# Shaping a Minibinder Against a Phage Single-Stranded DNA-Binding Protein

The starting design was a 67-residue minibinder whose two helices, joined by a loop, lay across the strands of its target, a single-stranded DNA-binding protein from Caudoviricetes. All structures and binding effects described here were predicted by computer, not measured in a laboratory.

Target: MDVNRIEVEGNLTKDPELKTSKNGQSFAFITVCASYPKGKSPNVEWIPEFFDVTLFGADAEEICQYAKKGSRIWVSGMMRSTINQDTKVKYWSIIANNAHVLIKRGKKEASTAQQQPAPTVQQQIKQAQQAAAQAFNQPSPNDPDGLPF

Starting design: GSEEDDEEFERRYAALIAAVDALLDSEEENGGEFSDEAMDRFMNAMANFNEFREKRAKRLARRAASQ

Co-folded model of the target and the binder:
């Protein structure tokens, strides 16, 4: 049997919204931002990547109950793709089989102002959250729909 | 956007939700596994919905820039 497994830890891009199927089953659509470094020291640039995730059942309920925009979450599942027949553009999504809200303590440590010459784990978390907020946290002021995803 | 954009948005969103319903039905019918057909339908509905949202965002940005 082939292996298809992906694991992503990152920040939610907007408040999650719990949805219910016709039969009362829970699901949710979320997008997770995870940043990676590009370049060579000392000129490293942090690049955000965005992962669309579909959550089902208890995982959807947990994320929607405890997480909000900017929350640190972990997801695992399988990568699925499809190709638009007309444009030939490939769309990727994670179909989650597990997800958790991670309780972060980095904001409190960063606010206590411990400074270091190189980026700390706390500074990397803050930079990723800011990049995620800037990259896709700006719907048009004229876009009122607010729908998930 | 126009009323046609709002109607198209609602149509694509409804198709996505119907695809989730079918996906979850297939899991129940297949003993906890999603059928390949329902998963393909869901992935396509999601891709179609995302494509429309991106095009709509681009149209709104162009209108804002063309004063």
């Amino acid at each position: 049997m082939d292996v298809n497994r992906i694991e992503v830890e990152g920040n939610l891009t907007k408040d999650p919204e719990l949805k219910t199927s016709k039969n009362g089953q829970s699901f949710a659509f979320i997008t997770v931002c995870a940043s990676y470094p590009k370049g060579k020291s000392p000129n490293v640039e942090w690049i955000p990547e965005f992962f669309d995730v579909t959550l089902f059942g208890a995982d959807a309920e947990e994320i929607c109950q405890y997480a909000k925009k900017g929350s640190r979450i972990w997801v695992s599942g399988m990568m699925r793709s499809t190709i638009n027949q007309d444009t030939k553009v490939k769309y990727w999504s994670i179909i989650a089989n597990n997800a958790h809200v991670l309780i972060k303590r980095g904001k409190k440590e960063a606010s206590t102002a411990q400074q270091q010459p190189a980026p700390t784990v706390q500074q990397q978390i803050k930079q990723a959250q800011q990049a995620a907020a800037q990259a896709f946290n700006q719907p048009s002021p004229n876009d009122p729909d607010g729908l998930p995803f | 956007g126009s009323e046609e954009d709002d109607e198209e948005f609602e149509r694509r969103y409804a198709a996505l939700i119907a695809a989730v319903d079918a996906l979850l039905d297939s899991e129940e019918e297949n003993g906890g596994e999603f059928s390949d057909e329902a998963m393909d339908r869901f992935m396509n509905a999601m891709a179609n919905f995302n494509e429309f949202r991106e095009k709509r965002a681009k149209r709104l940005a162009r209108r804002a820039a063309s004063q």

Helix 1 rested mainly on the target's Phe27, Phe29 and Phe56 and made polar contacts with its Lys19, Lys22 and Asn23. Helix 2 covered the target's strands around Arg80, Tyr91 and Ile95 and reached its C-terminal tail. Each mutant was made from, and compared with, the best design so far, called the incumbent.

## 1. Glu51→Gln

Glu51, in helix 2 of the binder, was hydrogen-bonded to the target's Asn84. The predicted verdict was an equivalent binder, and the incumbent stayed. Glutamine kept the bond and also touched the target's Thr87, suggesting that the negative charge was unnecessary.

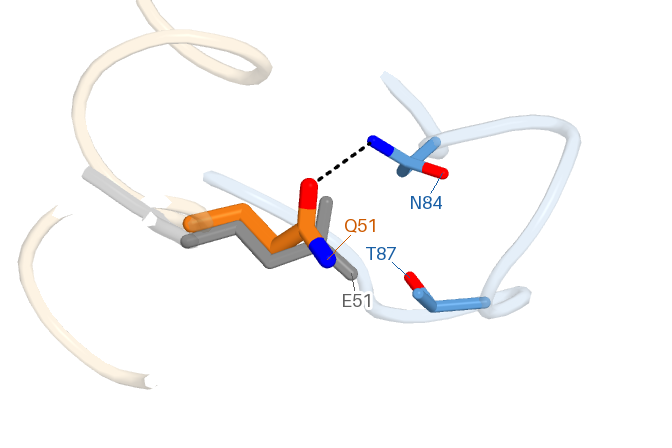
Glu51→Gln beside Asn84 and Thr87, with the old side chain gray, the new one orange and target residues blue. Dashes in these pictures mark polar contacts in a single prediction; the text counts only contacts that most of the models share.

## 2. Leu24→Val

Leu24, in helix 1, lay against the target's Gln25 and Phe56. Predicted binding was diminished, and the swap was dropped. The shorter valine reached Gln25 but not Phe56. The pose shifted, gaining contacts around the target's Ser21 while losing others, including the bond to its Lys19. Leucine's length probably helped seat the helix.

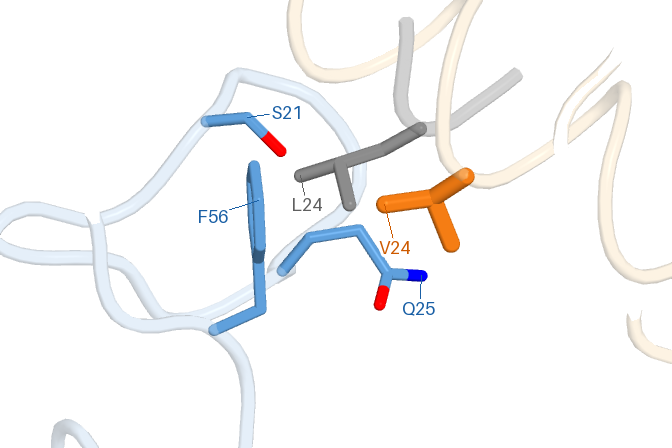
Leu24→Val with the target's Ser21, Gln25 and Phe56.

## 3. Glu28→Arg and Phe42→Ile

Glu28, in helix 1, grazed the target's Asn23, while Phe42, in helix 2, nestled against its Phe29, Thr54 and Ile95. Modelling placed this mutant below the incumbent, and neither swap was kept. Arg28 only brushed the target's Gln25, and Ile42 its Thr54 and Phe56. Lost aromatic packing was a plausible cause, but the swaps were not tested separately.

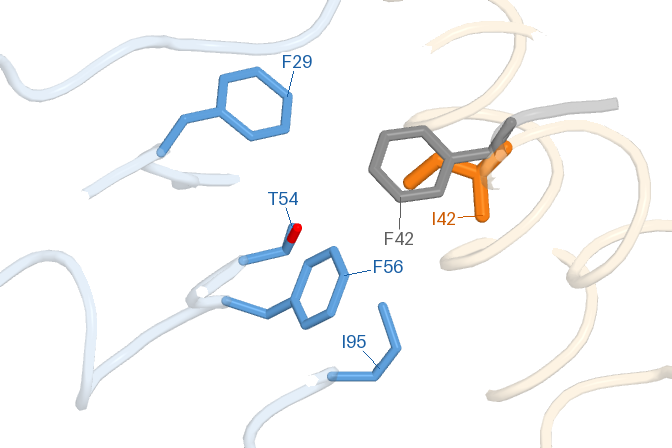
Phe42→Ile with the target's Phe29, Thr54, Phe56 and Ile95.

## 4. Val20→Ala

Val20, in helix 1, sat against the target's Phe27 and Phe29. The computed verdict was a severely impaired binder, which was discarded. No reliable pose emerged. Alanine was presumably too small to fill the space against those rings.

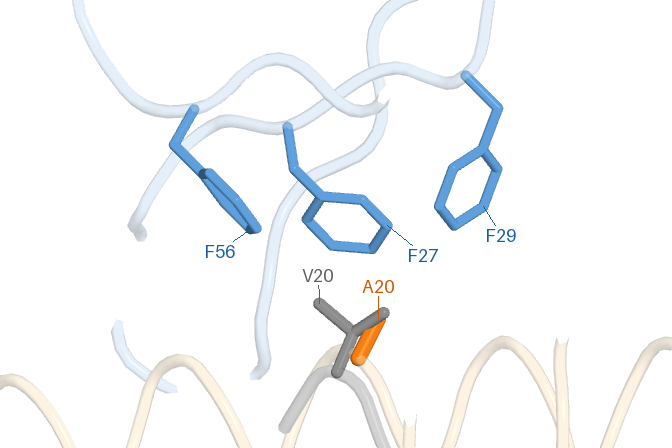
Val20→Ala with the target's Phe27, Phe29 and Phe56.

## 5. Lys58→Val

Lys58, in helix 2, had no lasting contact with the target. Predicted binding was preserved, leaving the incumbent in place. Valine met the target's Phe136, but this hydrophobic contact outside the main site apparently added little.

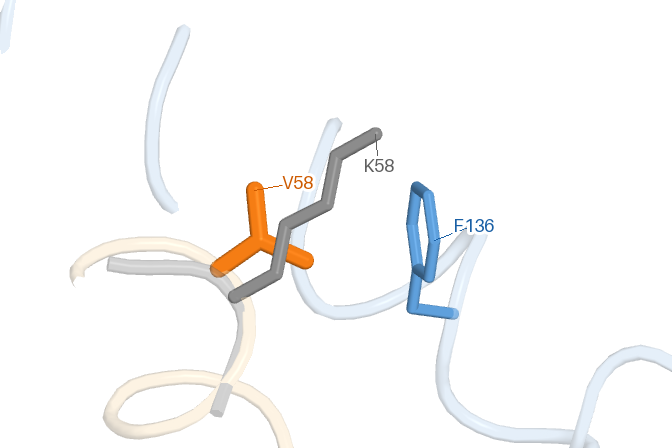
Lys58→Val near the target's Phe136, with the old binder laid onto the new pose.

## 6. Ala22→Glu

Ala22, in helix 1, made no consistent contact with the target. The prediction put the mutant level with the incumbent, which was retained. Glutamate found no partner either, which probably explained why the added charge made little difference.

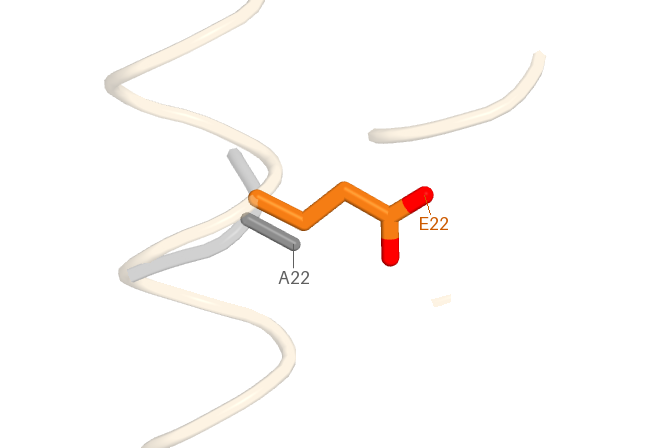
Ala22→Glu, with no target residue close enough to be drawn.

## 7. Glu28→Lys and Met39→Gln

Glu28 lightly touched the target's Asn23, and Met39, in helix 2, leaned on its Arg80 and Ile95. The predicted verdict was a greatly impaired binder, and both swaps were rejected. The mutant had no dependable pose. Reversing a charge, making a hydrophobic contact polar, or both could have been responsible.

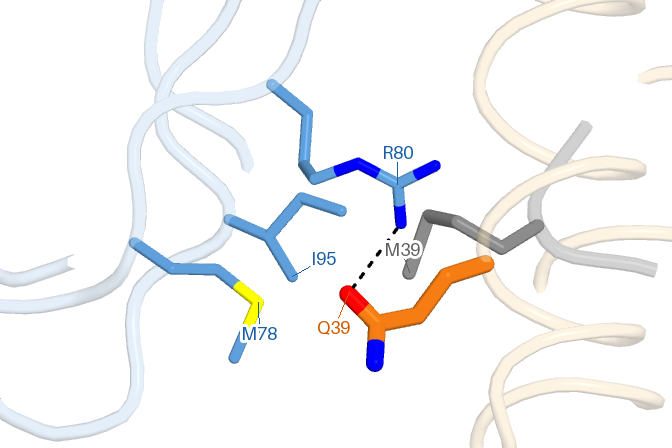
Met39→Gln with the target's Met78, Arg80 and Ile95.

## 8. Met46→Ile

Met46, in helix 2, touched the target's Phe29, Tyr91 and Phe149. Predicted binding was sharply diminished, so methionine stayed. Isoleucine still met Phe29 and Tyr91, and losing Phe149 hardly explained so large a drop. Its branching next to the backbone may have fitted poorly where a flexible chain had lain.

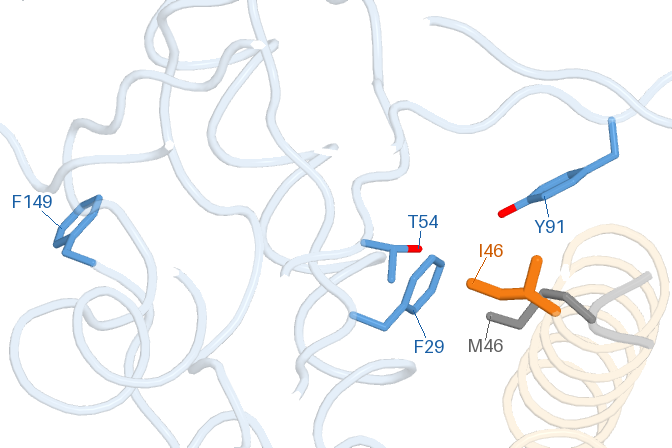
Met46→Ile with the target's Phe29, Thr54, Tyr91 and Phe149.

## 9. Asp21→Glu and Ala47→Met

Asp21, in helix 1, touched the target's Lys22 and hydrogen-bonded to its backbone. Ala47, in helix 2, touched the target's Tyr91. Modelling placed this mutant above the incumbent, and both swaps were carried forward.

Glu21 kept the Lys22 contacts and added the target's Ser21, while Met47 spread across its Thr82, Ile83, Asn84 and Tyr91. Both longer side chains covered more surface, a likely benefit, but neither could be credited alone.

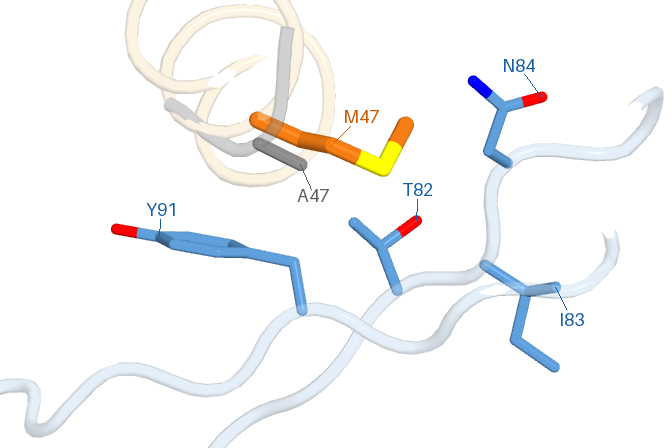
Ala47→Met with the target's Thr82, Ile83, Asn84 and Tyr91.

## 10. Arg53→Ile

In the incumbent, Arg53 of helix 2 touched the target's Leu147 and lay near the like charge of its Lys14. The computed verdict was an equivalent binder, so arginine remained. The pose shifted, and isoleucine made no stable contact. Relief from repulsion may have offset the lost packing, or neither mattered much.

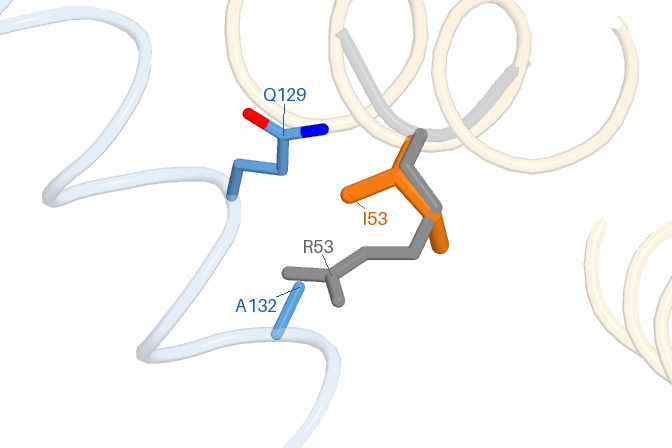
Arg53→Ile near the target's Gln129 and Ala132, with the old binder laid onto the new pose.

## 11. Met46→Gln

Met46 still lay among the target's Phe29, Tyr91 and Phe149. Predicted binding was enhanced, and this mutant became the incumbent.

Glutamine stayed against Tyr91 and hydrogen-bonded to the target's Thr54 and Ser93. Unbranched near the backbone like methionine, it could apparently reach in and offer an amide to hydroxyl groups that neither methionine nor isoleucine could satisfy as well. It also gave up Phe149, further evidence that this loss alone had not explained the isoleucine result.

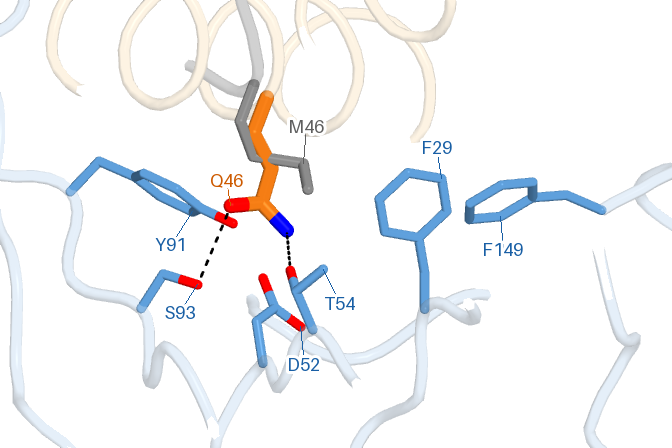
Met46→Gln with the target's Phe29, Asp52, Thr54, Tyr91, Ser93 and Phe149.

## 12. Met39→Gln

Met39, resting on the target's Arg80 and Ile95, was this time swapped alone. The prediction put the mutant below the incumbent, and methionine was kept. Glutamine hydrogen-bonded to Arg80 but left Ile95, and the binder's Phe42 lost the target's Phe29. The new bond apparently did not repay the lost hydrophobic packing. This swap may therefore have contributed to the drop in mutant 7, although the background differed.

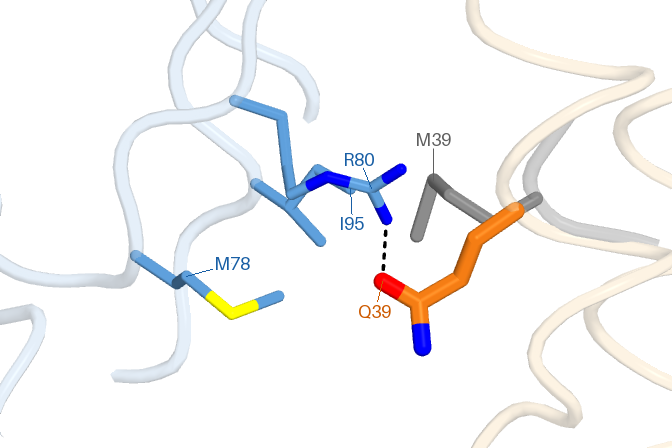
Met39→Gln with the target's Met78, Arg80 and Ile95.

## 13. Glu51→Tyr

Glu51 still held its hydrogen bond to the target's Asn84. The predicted verdict was an equivalent binder, and the swap was not adopted. Tyrosine made no persistent contact, and the binder's Met43 lost the target's Ser93. Together with the glutamine mutant, this suggested that the Asn84 bond was dispensable.

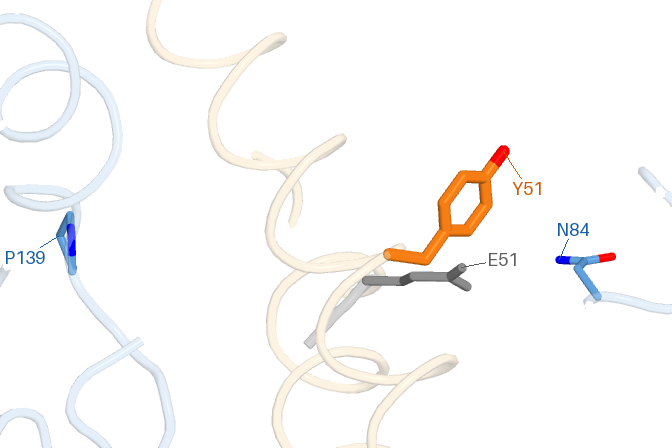
Glu51→Tyr with the target's Asn84 and Pro139.

## 14. Glu54→Arg

The binder's Glu54, in helix 2, had no regular partner on the target. Predicted binding was enhanced, making this mutant the incumbent.

Arginine formed a salt bridge with the target's Asp52, hydrogen-bonded to the backbone of its Gly146, and lay against Gly146 and Phe149. A long, positive side chain seemed to suit this acidic spot beside the tail, where glutamate would have met a like charge. The binder's Met43 again lost the target's Ser93.

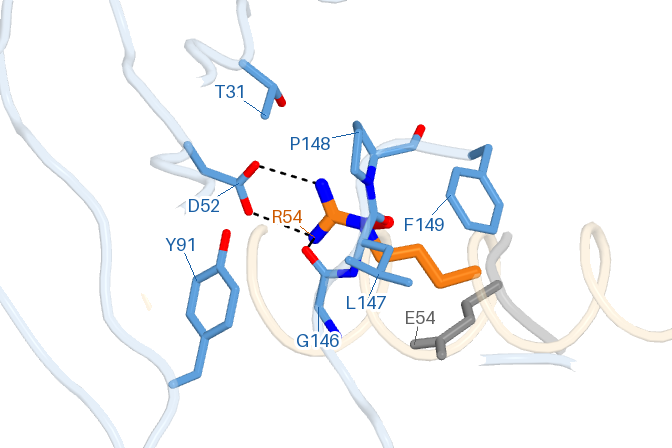
Glu54→Arg with the target's Thr31, Asp52, Tyr91 and tail residues Gly146 to Phe149.

## 15. Arg54→Asn

The newly installed Arg54 linked the target's Asp52 to its Gly146 and Phe149. Modelling placed the mutant below the incumbent, so arginine stayed. Short, neutral asparagine held none of these contacts, although the binder's Leu23 regained the target's Phe56. Arginine's advantage thus probably came from its own reach and charge, beyond simply removing glutamate.

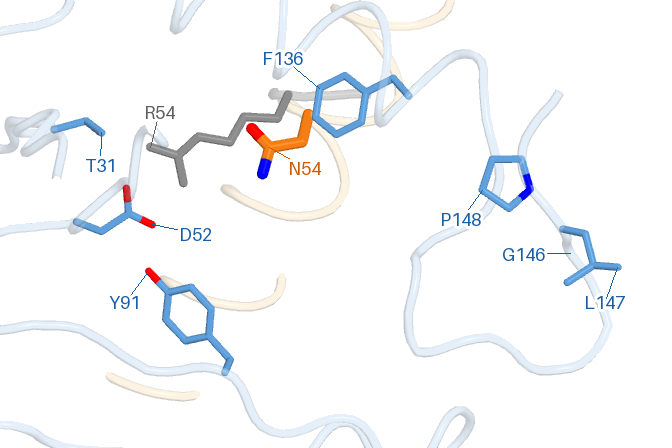
Arg54→Asn with the target's Thr31, Asp52, Tyr91, Phe136 and Gly146 to Pro148.

## 16. Phe34→Ile

Phe34, in the binder's loop, rested on the target's Phe56. The computed verdict was an impaired binder, which was set aside. Isoleucine made no lasting contact, and the target's Phe29 lost the binder's Phe42 while gaining its Ile17. The larger aromatic ring probably both reached Phe56 and steadied neighbouring packing.

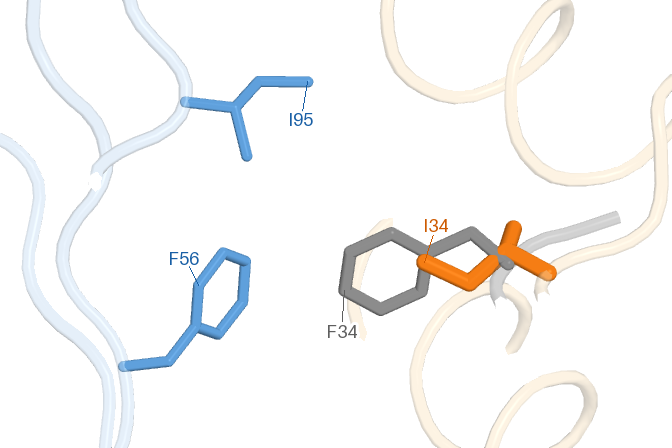
Phe34→Ile with the target's Phe56 and Ile95.

## 17. Asn44→Gln

Asn44, in helix 2, was hydrogen-bonded to the target's Thr82. Predicted binding was preserved, and the incumbent stood. Glutamine kept that bond and added one to the backbone of the target's Ile83. Its extra flexibility may have cancelled any gain.

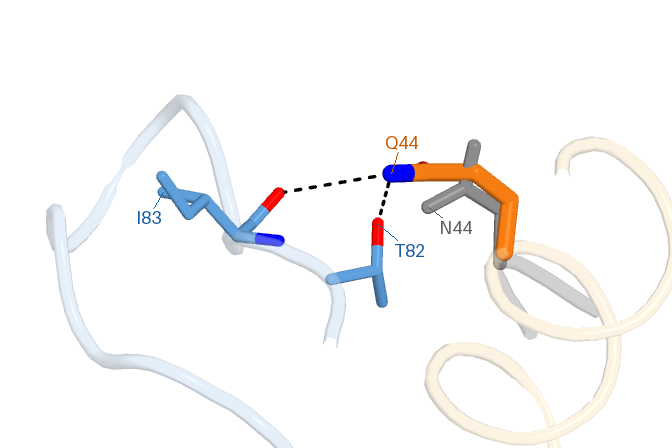
Asn44→Gln with the target's Thr82 and Ile83.

## What the target wanted from a binder

The best design was mutant 14, carrying Asp21→Glu, Met46→Gln, Ala47→Met and Glu54→Arg. It was predicted to bind far better than the starting design, with a confidently modelled interface.

Final design: GSEEDDEEFERRYAALIAAVEALLDSEEENGGEFSDEAMDRFMNAQMNFNEFRRKRAKRLARRAASQ

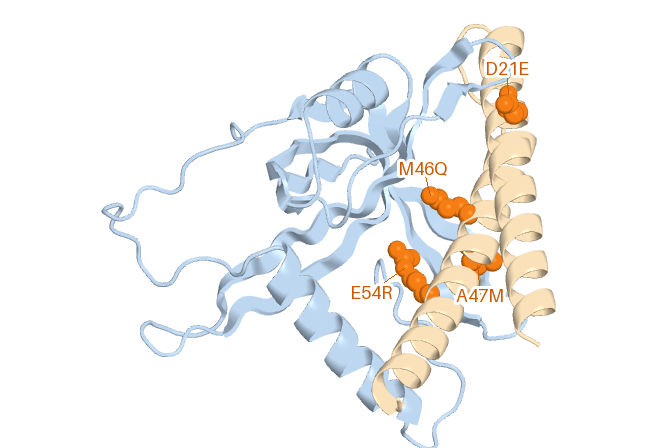
The final complex, with the target pale blue, the binder pale orange and side chains that differ from the start as orange spheres.

The predictions favored full hydrophobic coverage of the target's Phe27, Phe29, Phe56 and Ile95. The binder supplied it through Val20, Leu24, aromatic Phe34 and Met39, and probably Phe42, which was changed only in a pair.

They also favored long side chains matched to nearby polar groups: glutamine at binder position 46 for the target's Thr54 and Ser93, and arginine at binder position 54 for its Asp52 and tail. The binder's Glu21 and Met47, which widened contact at the target's Ser21 and from Thr82 to Asn84, were favored as a pair.

Binder positions 22, 44, 51, 53 and 58 tolerated the swaps tried, and extra contacts there brought no clear predicted gain. The changes to avoid, according to the predictions, were smaller side chains at binder positions 20, 24 and 34, polar glutamine at 39, branched isoleucine at 46, and a short or acidic residue at 54.